The target was MraZ, a transcriptional regulator from the bacterial candidate phyla, and the sequence used may represent a single domain of the protein. Its binding site lay mainly on β-strands and the adjoining loops.

Target sequence: MEKNGLNWSFMETKMRFIGFKFVNIEENGRISIPSTYRSITNAKIFFIVPGSNKTLHIYPEESFLKLEEKISKLESEEDRKIITDYIYSNAVSIKRDSMWRISIPQHLIDYASLKETVKIVGGNDKLDIWDPKNHENYNKSLLTEGSITFKKIGI

Starting minibinder, 77 residues: MEMKDLTPKQQELVRFIRKRAKEYAKQGKLPENEAVNALLDEVQDELFQGVLSSIDPNEVTRLVKRELKKAYREEQQ

Computed backbone of the complex, before any changes:
Amino acid sequence: MEKNGLNWSFMETKMRFIGFKFVNIEENGRISIPSTYRSITNAKIFFIVPGSNKTLHIYPEESFLKLEEKISKLESEEDRKIITDYIYSNAVSIKRDSMWRISIPQHLIDYASLKETVKIVGGNDKLDIWDPKNHENYNKSLLTEGSITFKKIGI
Amino acid sequence: MEMKDLTPKQQELVRFIRKRAKEYAKQGKLPENEAVNALLDEVQDELFQGVLSSIDPNEVTRLVKRELKKAYREEQQ
Repeated sequence: MEKNGLNWSFMETKMRFIGFKFVNIEENGRISIPSTYRSITNAKIFFIVPGSNKTLHIYPEESFLKLEEKISKLESEEDRKIITDYIYSNAVSIKRDSMWRISIPQHLIDYASLKETVKIVGGNDKLDIWDPKNHENYNKSLLTEGSITFKKIGI
Repeated sequence: MEMKDLTPKQQELVRFIRKRAKEYAKQGKLPENEAVNALLDEVQDELFQGVLSSIDPNEVTRLVKRELKKAYREEQQ
């Protein structure tokens, strides 16, 4: 244990979004955050960042703050600028309502190719929104191409 | 999606959706749009945990929406 409960790694390991759920996108772009994830965060503000593979990353506010700290600690000034410019020009800040719903802007729905059903996937300290077929393909590629990487940690 | 082309477990899922949609409408505790996600959540529980990966999730949601709309409309009559 590096420090008495104040280590960034300790705080990050407490955030445990795991598994997946399918949810419907309502006509106004609104989705419900699955109830299984609601006890993991108290955040009212979420940040949606378009990611690789046509995904949307949904960060609770506390996870986004830690992401910003990680970016600030990168040794390469060029990398910090590229990532900062990408994130702050493309991220959307969204407030959930009392029923744990968030409204995804249409341009992000288009970016991620979302239809009537989205797959919300746990990503430890964030949630990821996927088109279900895109996630199925990605997951298959992990199972076929990831075996050497999995063995690095014994799985 | 034709019932005859479904596996027995997939057929069970379709029948479950039809039955539960009628029950949501009869109870009337939730508006139709909220019942959609409630029923989708039920379909994802342990009973049907693996079946959704074998069916296009958009077709499952479309079926849930259709059956709830039908059931809520009939209950209003």

All structures and binding outcomes described here were computed, and none was measured experimentally.

The starting binder met the target chiefly through its second and third helices. On helix 2, V36, N37 and L40 gathered around target N24, D41 formed a salt bridge with target K21, and Q44 hydrogen-bonded to the backbone of target F22. On helix 3, P57, N58, T61 and K65 covered a patch that included target F22, N24, E116 and T117. Each new design was made from the best design so far and compared with it, and all substitutions were in the binder.

The first design, E12K+T61F, was disfavored by the calculation. Binder E12, on helix 1, had no lasting contact with the target, whereas T61 rested against target N24 and hydrogen-bonded to target T117. The altered binder could not be placed reliably. Exchanging a small hydroxyl-bearing side chain for a bulky ring at the interface seemed the likelier cause, although this design did not separate the two substitutions.

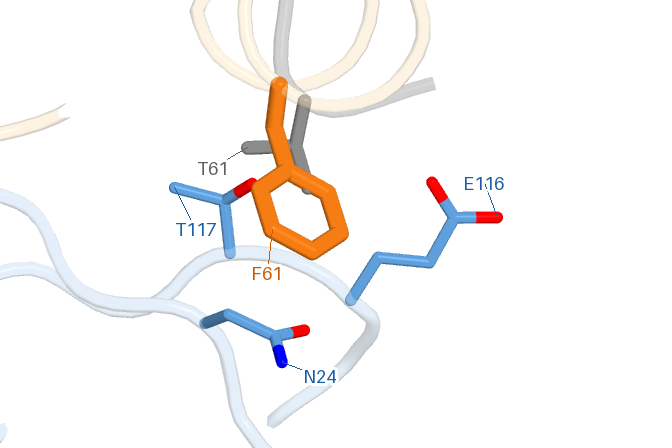
T61F near target N24, E116 and T117, with the old side chain in gray, the new one in orange and target residues in blue. Throughout, dashed lines are the polar contacts of just the one model drawn; the discussion ignores those that don't recur across predictions.

With Q49N, predicted binding was essentially unchanged. This loop position did not engage the target with either the longer or the shorter amide. Binder R62 gained a contact with target E116, but without evident benefit, and the starting design was retained.

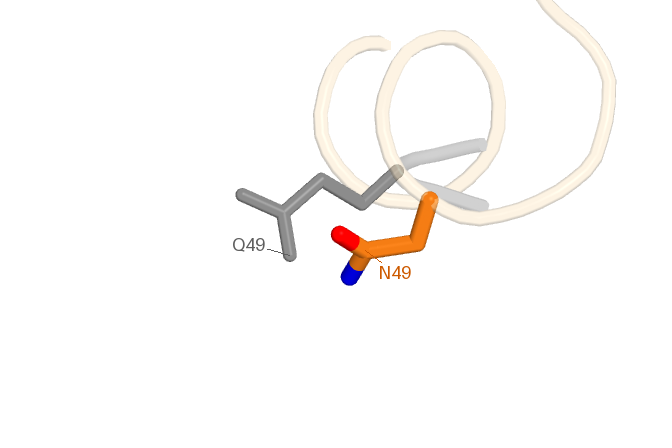
Q49N, with the old binder superimposed on the new pose and no target residue near enough to draw.

D41Q left computed binding about where it had been. The salt bridge to target K21 gave way to a hydrogen bond between the glutamine and the backbone of target F22, so one polar interaction may have compensated for the other.

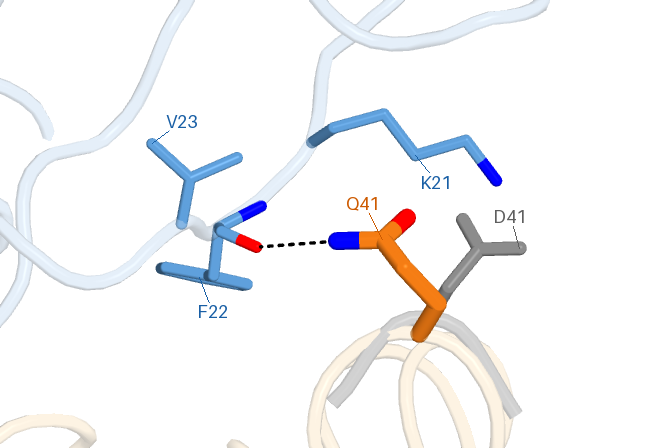
D41Q beside target K21, F22 and V23.

T61Y underperformed in silico. Where threonine had contacted target N24 and T117, tyrosine yielded no dependable model of the complex. Tyrosine also has a hydroxyl, but carries it at the far end of a large ring, which suggested that it was too bulky to take over the role of threonine.

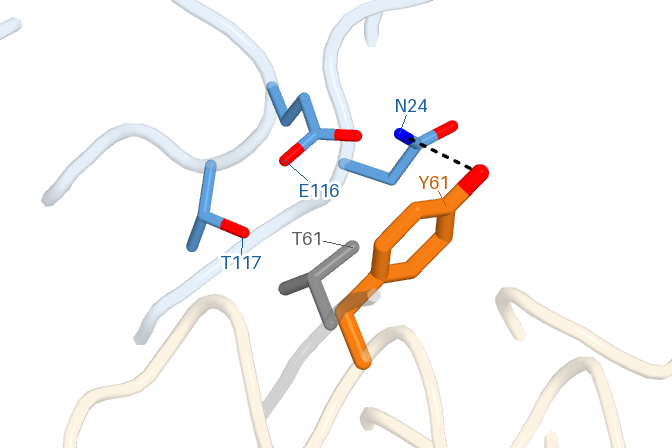
T61Y with target N24, E116 and T117.

L40N was predicted to diminish binding. The leucine, on helix 2, had lain against target N24, and with asparagine the position of the binder became uncertain. A shorter, polar side chain probably could not supply the same nonpolar packing, and it may also have supported the helix less well.

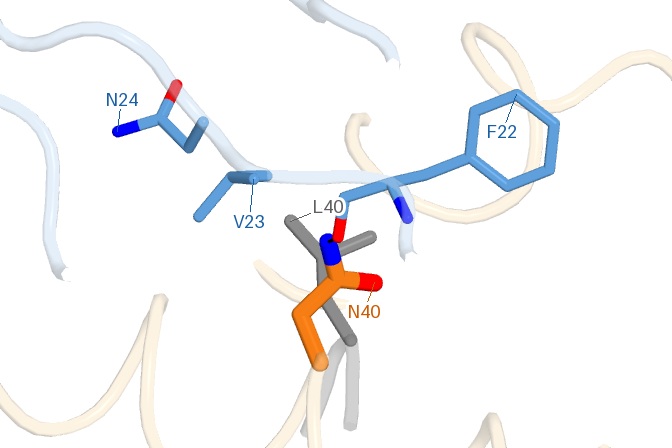
L40N next to target F22, V23 and N24.

The pair D41Y+N58H was neither favored nor disfavored by the calculation. Binder Y41 gave up the salt bridge to target K21 and settled against target V23 and P34. On helix 3, H58 leaned on target K115 and T117, replacing the hydrogen bonds from asparagine to the backbone of target E116 and T117, and binder R62 came into contact with target E116. New packing may have offset the lost polar interactions, but the individual effects were unresolved.

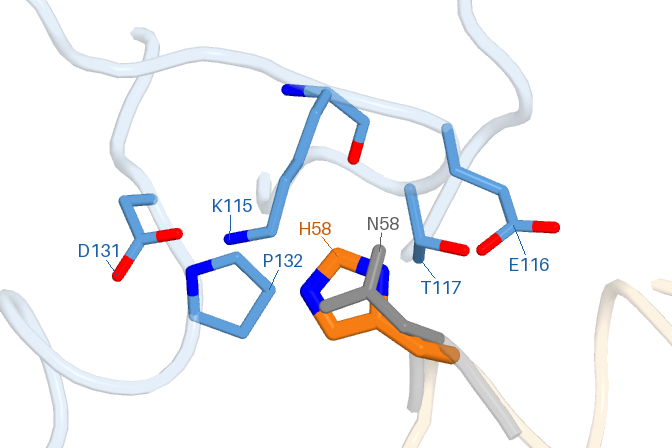
N58H among target K115, E116, T117, D131 and P132.

T61N was predicted to boost binding greatly. Threonine had touched target N24 and hydrogen-bonded to target T117; asparagine kept both interactions and added hydrogen bonds to target N24 and the backbone of target E116. Its compact amide, both a donor and an acceptor, appeared to link these polar groups in a way that neither threonine nor the aromatic residues could. Elsewhere, binder E34, N37 and D41 gained contacts with target R101, S32 and K21, respectively, while binder N37 and N58 lost hydrogen bonds to the backbone of target N24 and T117. This became the best design so far.

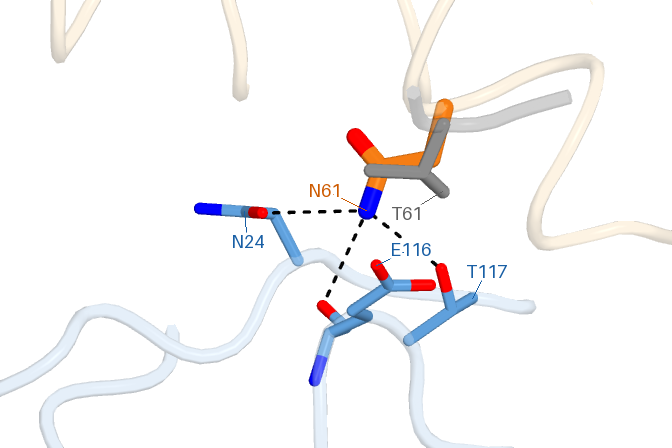
T61N alongside target N24, E116 and T117.

When E12K was added to that design, predicted binding held steady. Neither glutamate nor lysine made a persistent contact from helix 1, and the substitution was not kept. Its neutrality here supported the inference that T61F had caused the earlier loss in E12K+T61F.

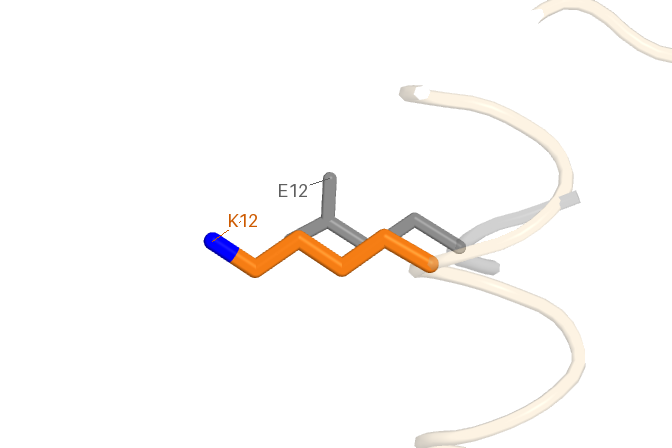
E12K, with no target residue close enough to be shown.

P31S+Q49N outperformed the best design so far in silico. Both positions lay in loops, and neither engaged the target before or after. The differences arose elsewhere: binder N37 recovered its hydrogen bond to the backbone of target N24, binder N37 and K65 both packed against that residue, and binder E34 stopped packing against target R101. The loops may have adjusted how the helices were presented. Q49N had been neutral alone, but in a different background, so neither substitution could be credited separately. Both were carried forward with T61N.

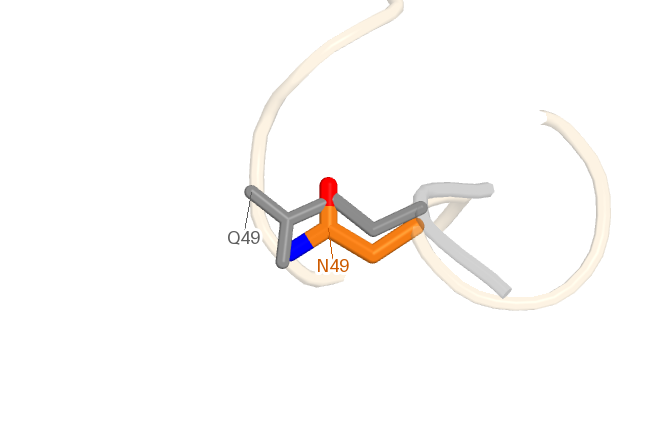
Q49N, with no target residue within drawing distance.

Computed binding went down sharply with D41H. In the best design so far, the aspartate paired with target K21 and also hydrogen-bonded to the side chain and backbone of target S35. Histidine gave no trustworthy bound arrangement, presumably because its larger, mostly neutral ring could not replace a carboxylate between these partners.

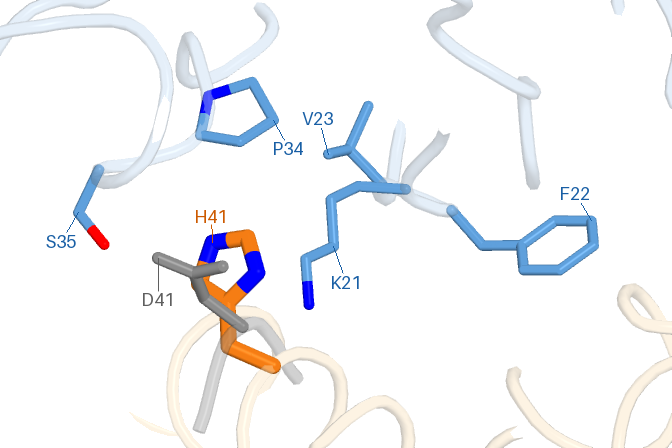
D41H with target K21, F22, V23, P34 and S35.

R73E made no appreciable difference to predicted binding and was not retained. This helix 3 position formed no stable target contact with either charge, which probably explained why the reversal was tolerated.

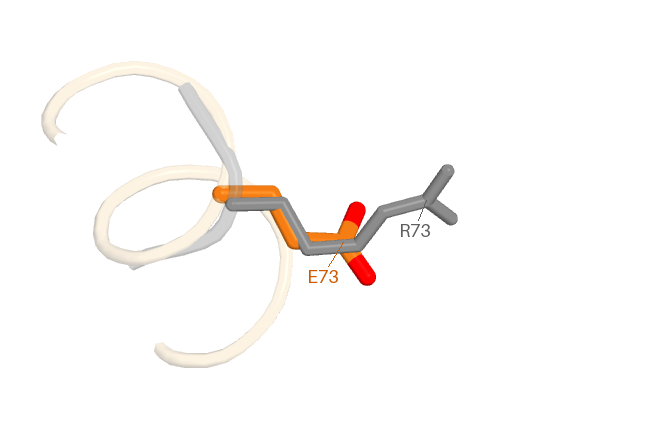
R73E, with no target residue near enough to appear.

D41L was strongly disfavored by the calculation. Leucine only grazed target K21 and offered nothing in place of the salt bridge or the hydrogen bonds to target S35. Binder L47, F48 and P57 gained packing against target F22, F20 and T117, respectively, but binder E34 lost a salt bridge to target R101, and binder N37 no longer packed against target N24 and S32. The added nonpolar contacts apparently could not make up for these losses.

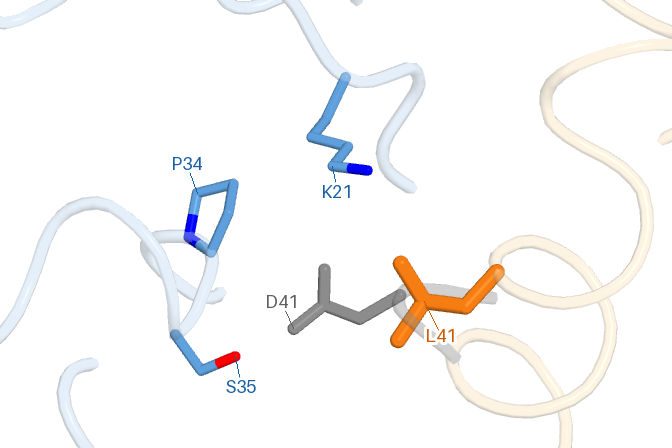
D41L beside target K21, P34 and S35.

With D41F, predicted binding was reduced. The ring lost the polar interactions with target K21 and S35 but spread across target V23, S32, I33 and P34. Binder K65 also gained a salt bridge to target E116, while binder R62 lost its packing there. The broad contact made by the ring may explain why the penalty was smaller than with leucine or histidine.

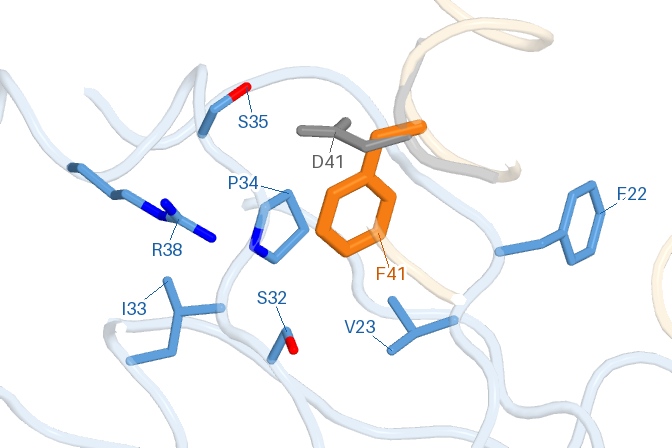
D41F among target F22, V23, S32, I33, P34, S35 and R38.

Q44D+R62I underperformed by a wide margin in silico. Binder Q44 had lain along target K21 and F22 and hydrogen-bonded to the backbone of the latter, whereas the shorter aspartate scarcely reached target K21. On helix 3, isoleucine lost the packing and salt bridge that R62 had made with target E116. Binder N61 also lost its hydrogen bond to the backbone of target E116, although binder P57, N61 and K65 gained other contacts. Either substitution, or both, could have been responsible.

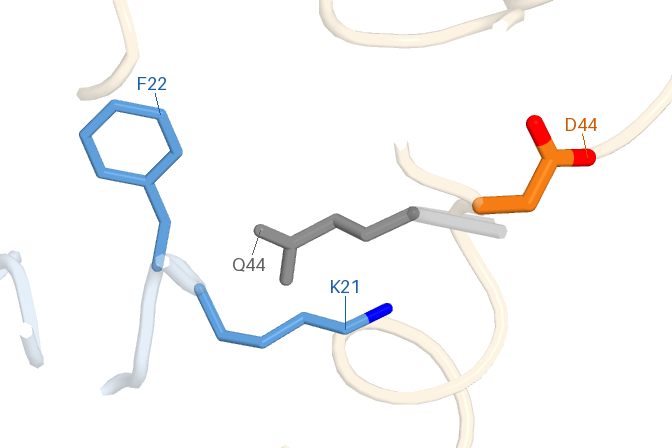
Q44D next to target K21 and F22.

Predicted binding was improved by L47F. Neither side chain at this helix 2 position was in sustained contact with the target, so the contacts did not explain the result. An effect on the packing of the binder itself was possible but unproven. The substitution was incorporated into the best design so far.

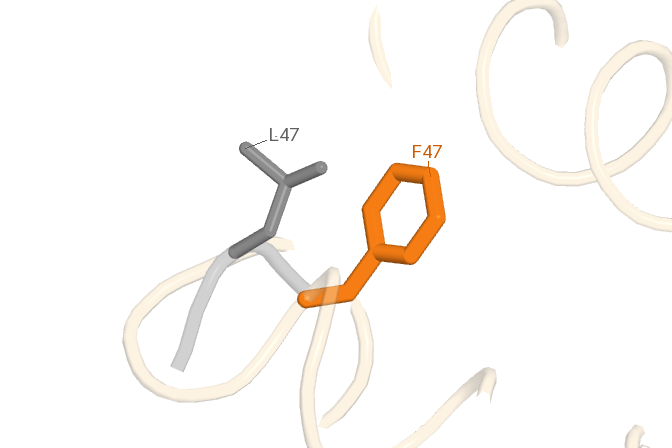
L47F, with no target residue close enough to draw.

E34F+D41S was predicted to diminish binding severely. Binder E34, on helix 2, had rested on target M99, and D41 had held target K21 and S35; after the substitutions, no reliable complex emerged. Serine lacks the charge and reach of aspartate, a plausible cause given the other losses at position 41, but a contribution from F34 could not be excluded.

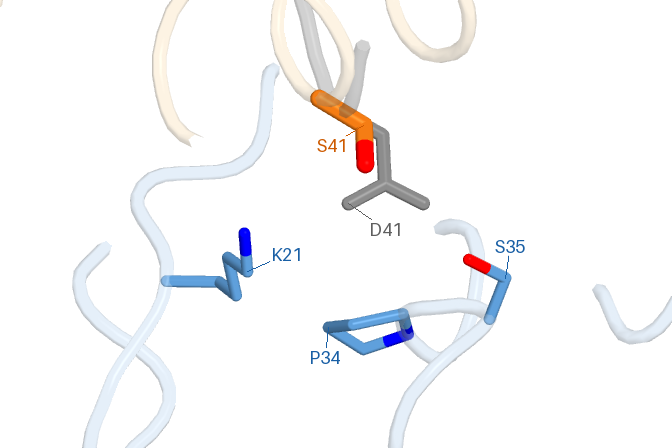
D41S with target K21, P34 and S35.

For Q44E+N61Y, computed binding went down steeply, and the binder could not be positioned with confidence. Glutamate preserved the length of Q44 but removed its hydrogen-bond donor, which may have been needed at the backbone of target F22. Tyrosine replaced the amide that had linked target N24, E116 and T117. The result agreed with the earlier aromatic substitutions at position 61, without isolating either change.

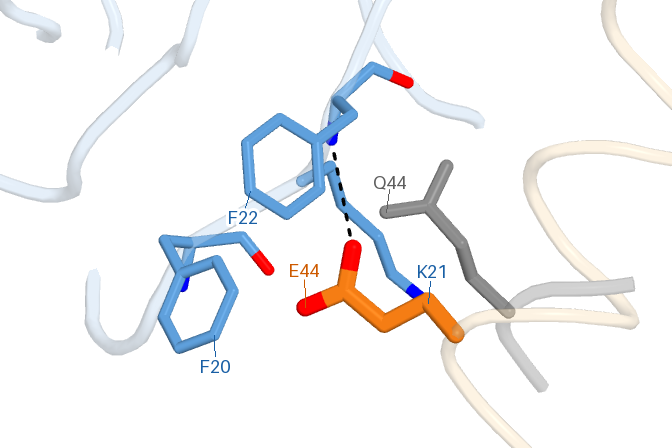
Q44E near target F20, K21 and F22.

The best design overall was P31S+L47F+Q49N+T61N. It far outperformed the starting design in silico, and its interface was predicted with confidence.

Final sequence: MEMKDLTPKQQELVRFIRKRAKEYAKQGKLSENEAVNALLDEVQDEFFNGVLSSIDPNEVNRLVKRELKKAYREEQQ

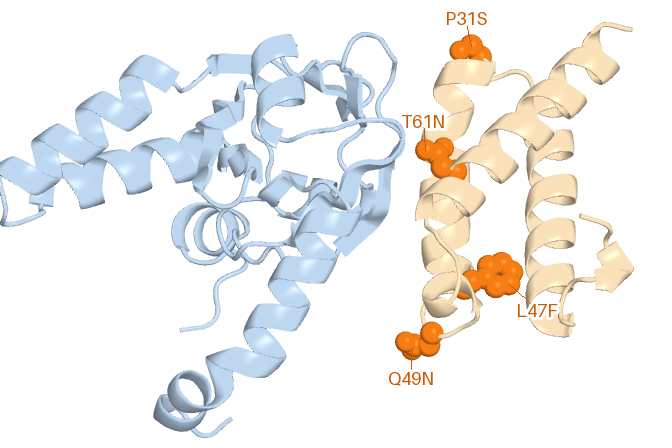
The final complex, with the target in pale blue, the binder in pale orange and the side chains that differ from the start as orange spheres.

Taken together, the predictions favored a binder that met the polar side chains and exposed backbone of this site with polar groups of suitable length. On helix 3, they preferred asparagine at position 61, joining target N24, E116 and T117, with binder N58, R62 and K65 contacting the same patch. On helix 2, they favored aspartate at position 41 between target K21 and S35, and leucine over asparagine at position 40, which finally lay against target V23. Binder Q44 reached the backbone of target F22 and appeared worth preserving, although it was only ever changed together with another residue. Away from the contacts, F47 and the pair S31 and N49 were favored, whereas charge reversals at binder positions 12 and 73 made little difference.

The calculations argued against aromatic rings at binder position 61 and against giving up the carboxylate at position 41 for histidine or a hydrophobic side chain. The latter preference appeared to depend on context: the starting design tolerated glutamine there, and tyrosine together with N58H, but once D41 engaged both K21 and S35 of the target, every design that replaced it was predicted to bind less well.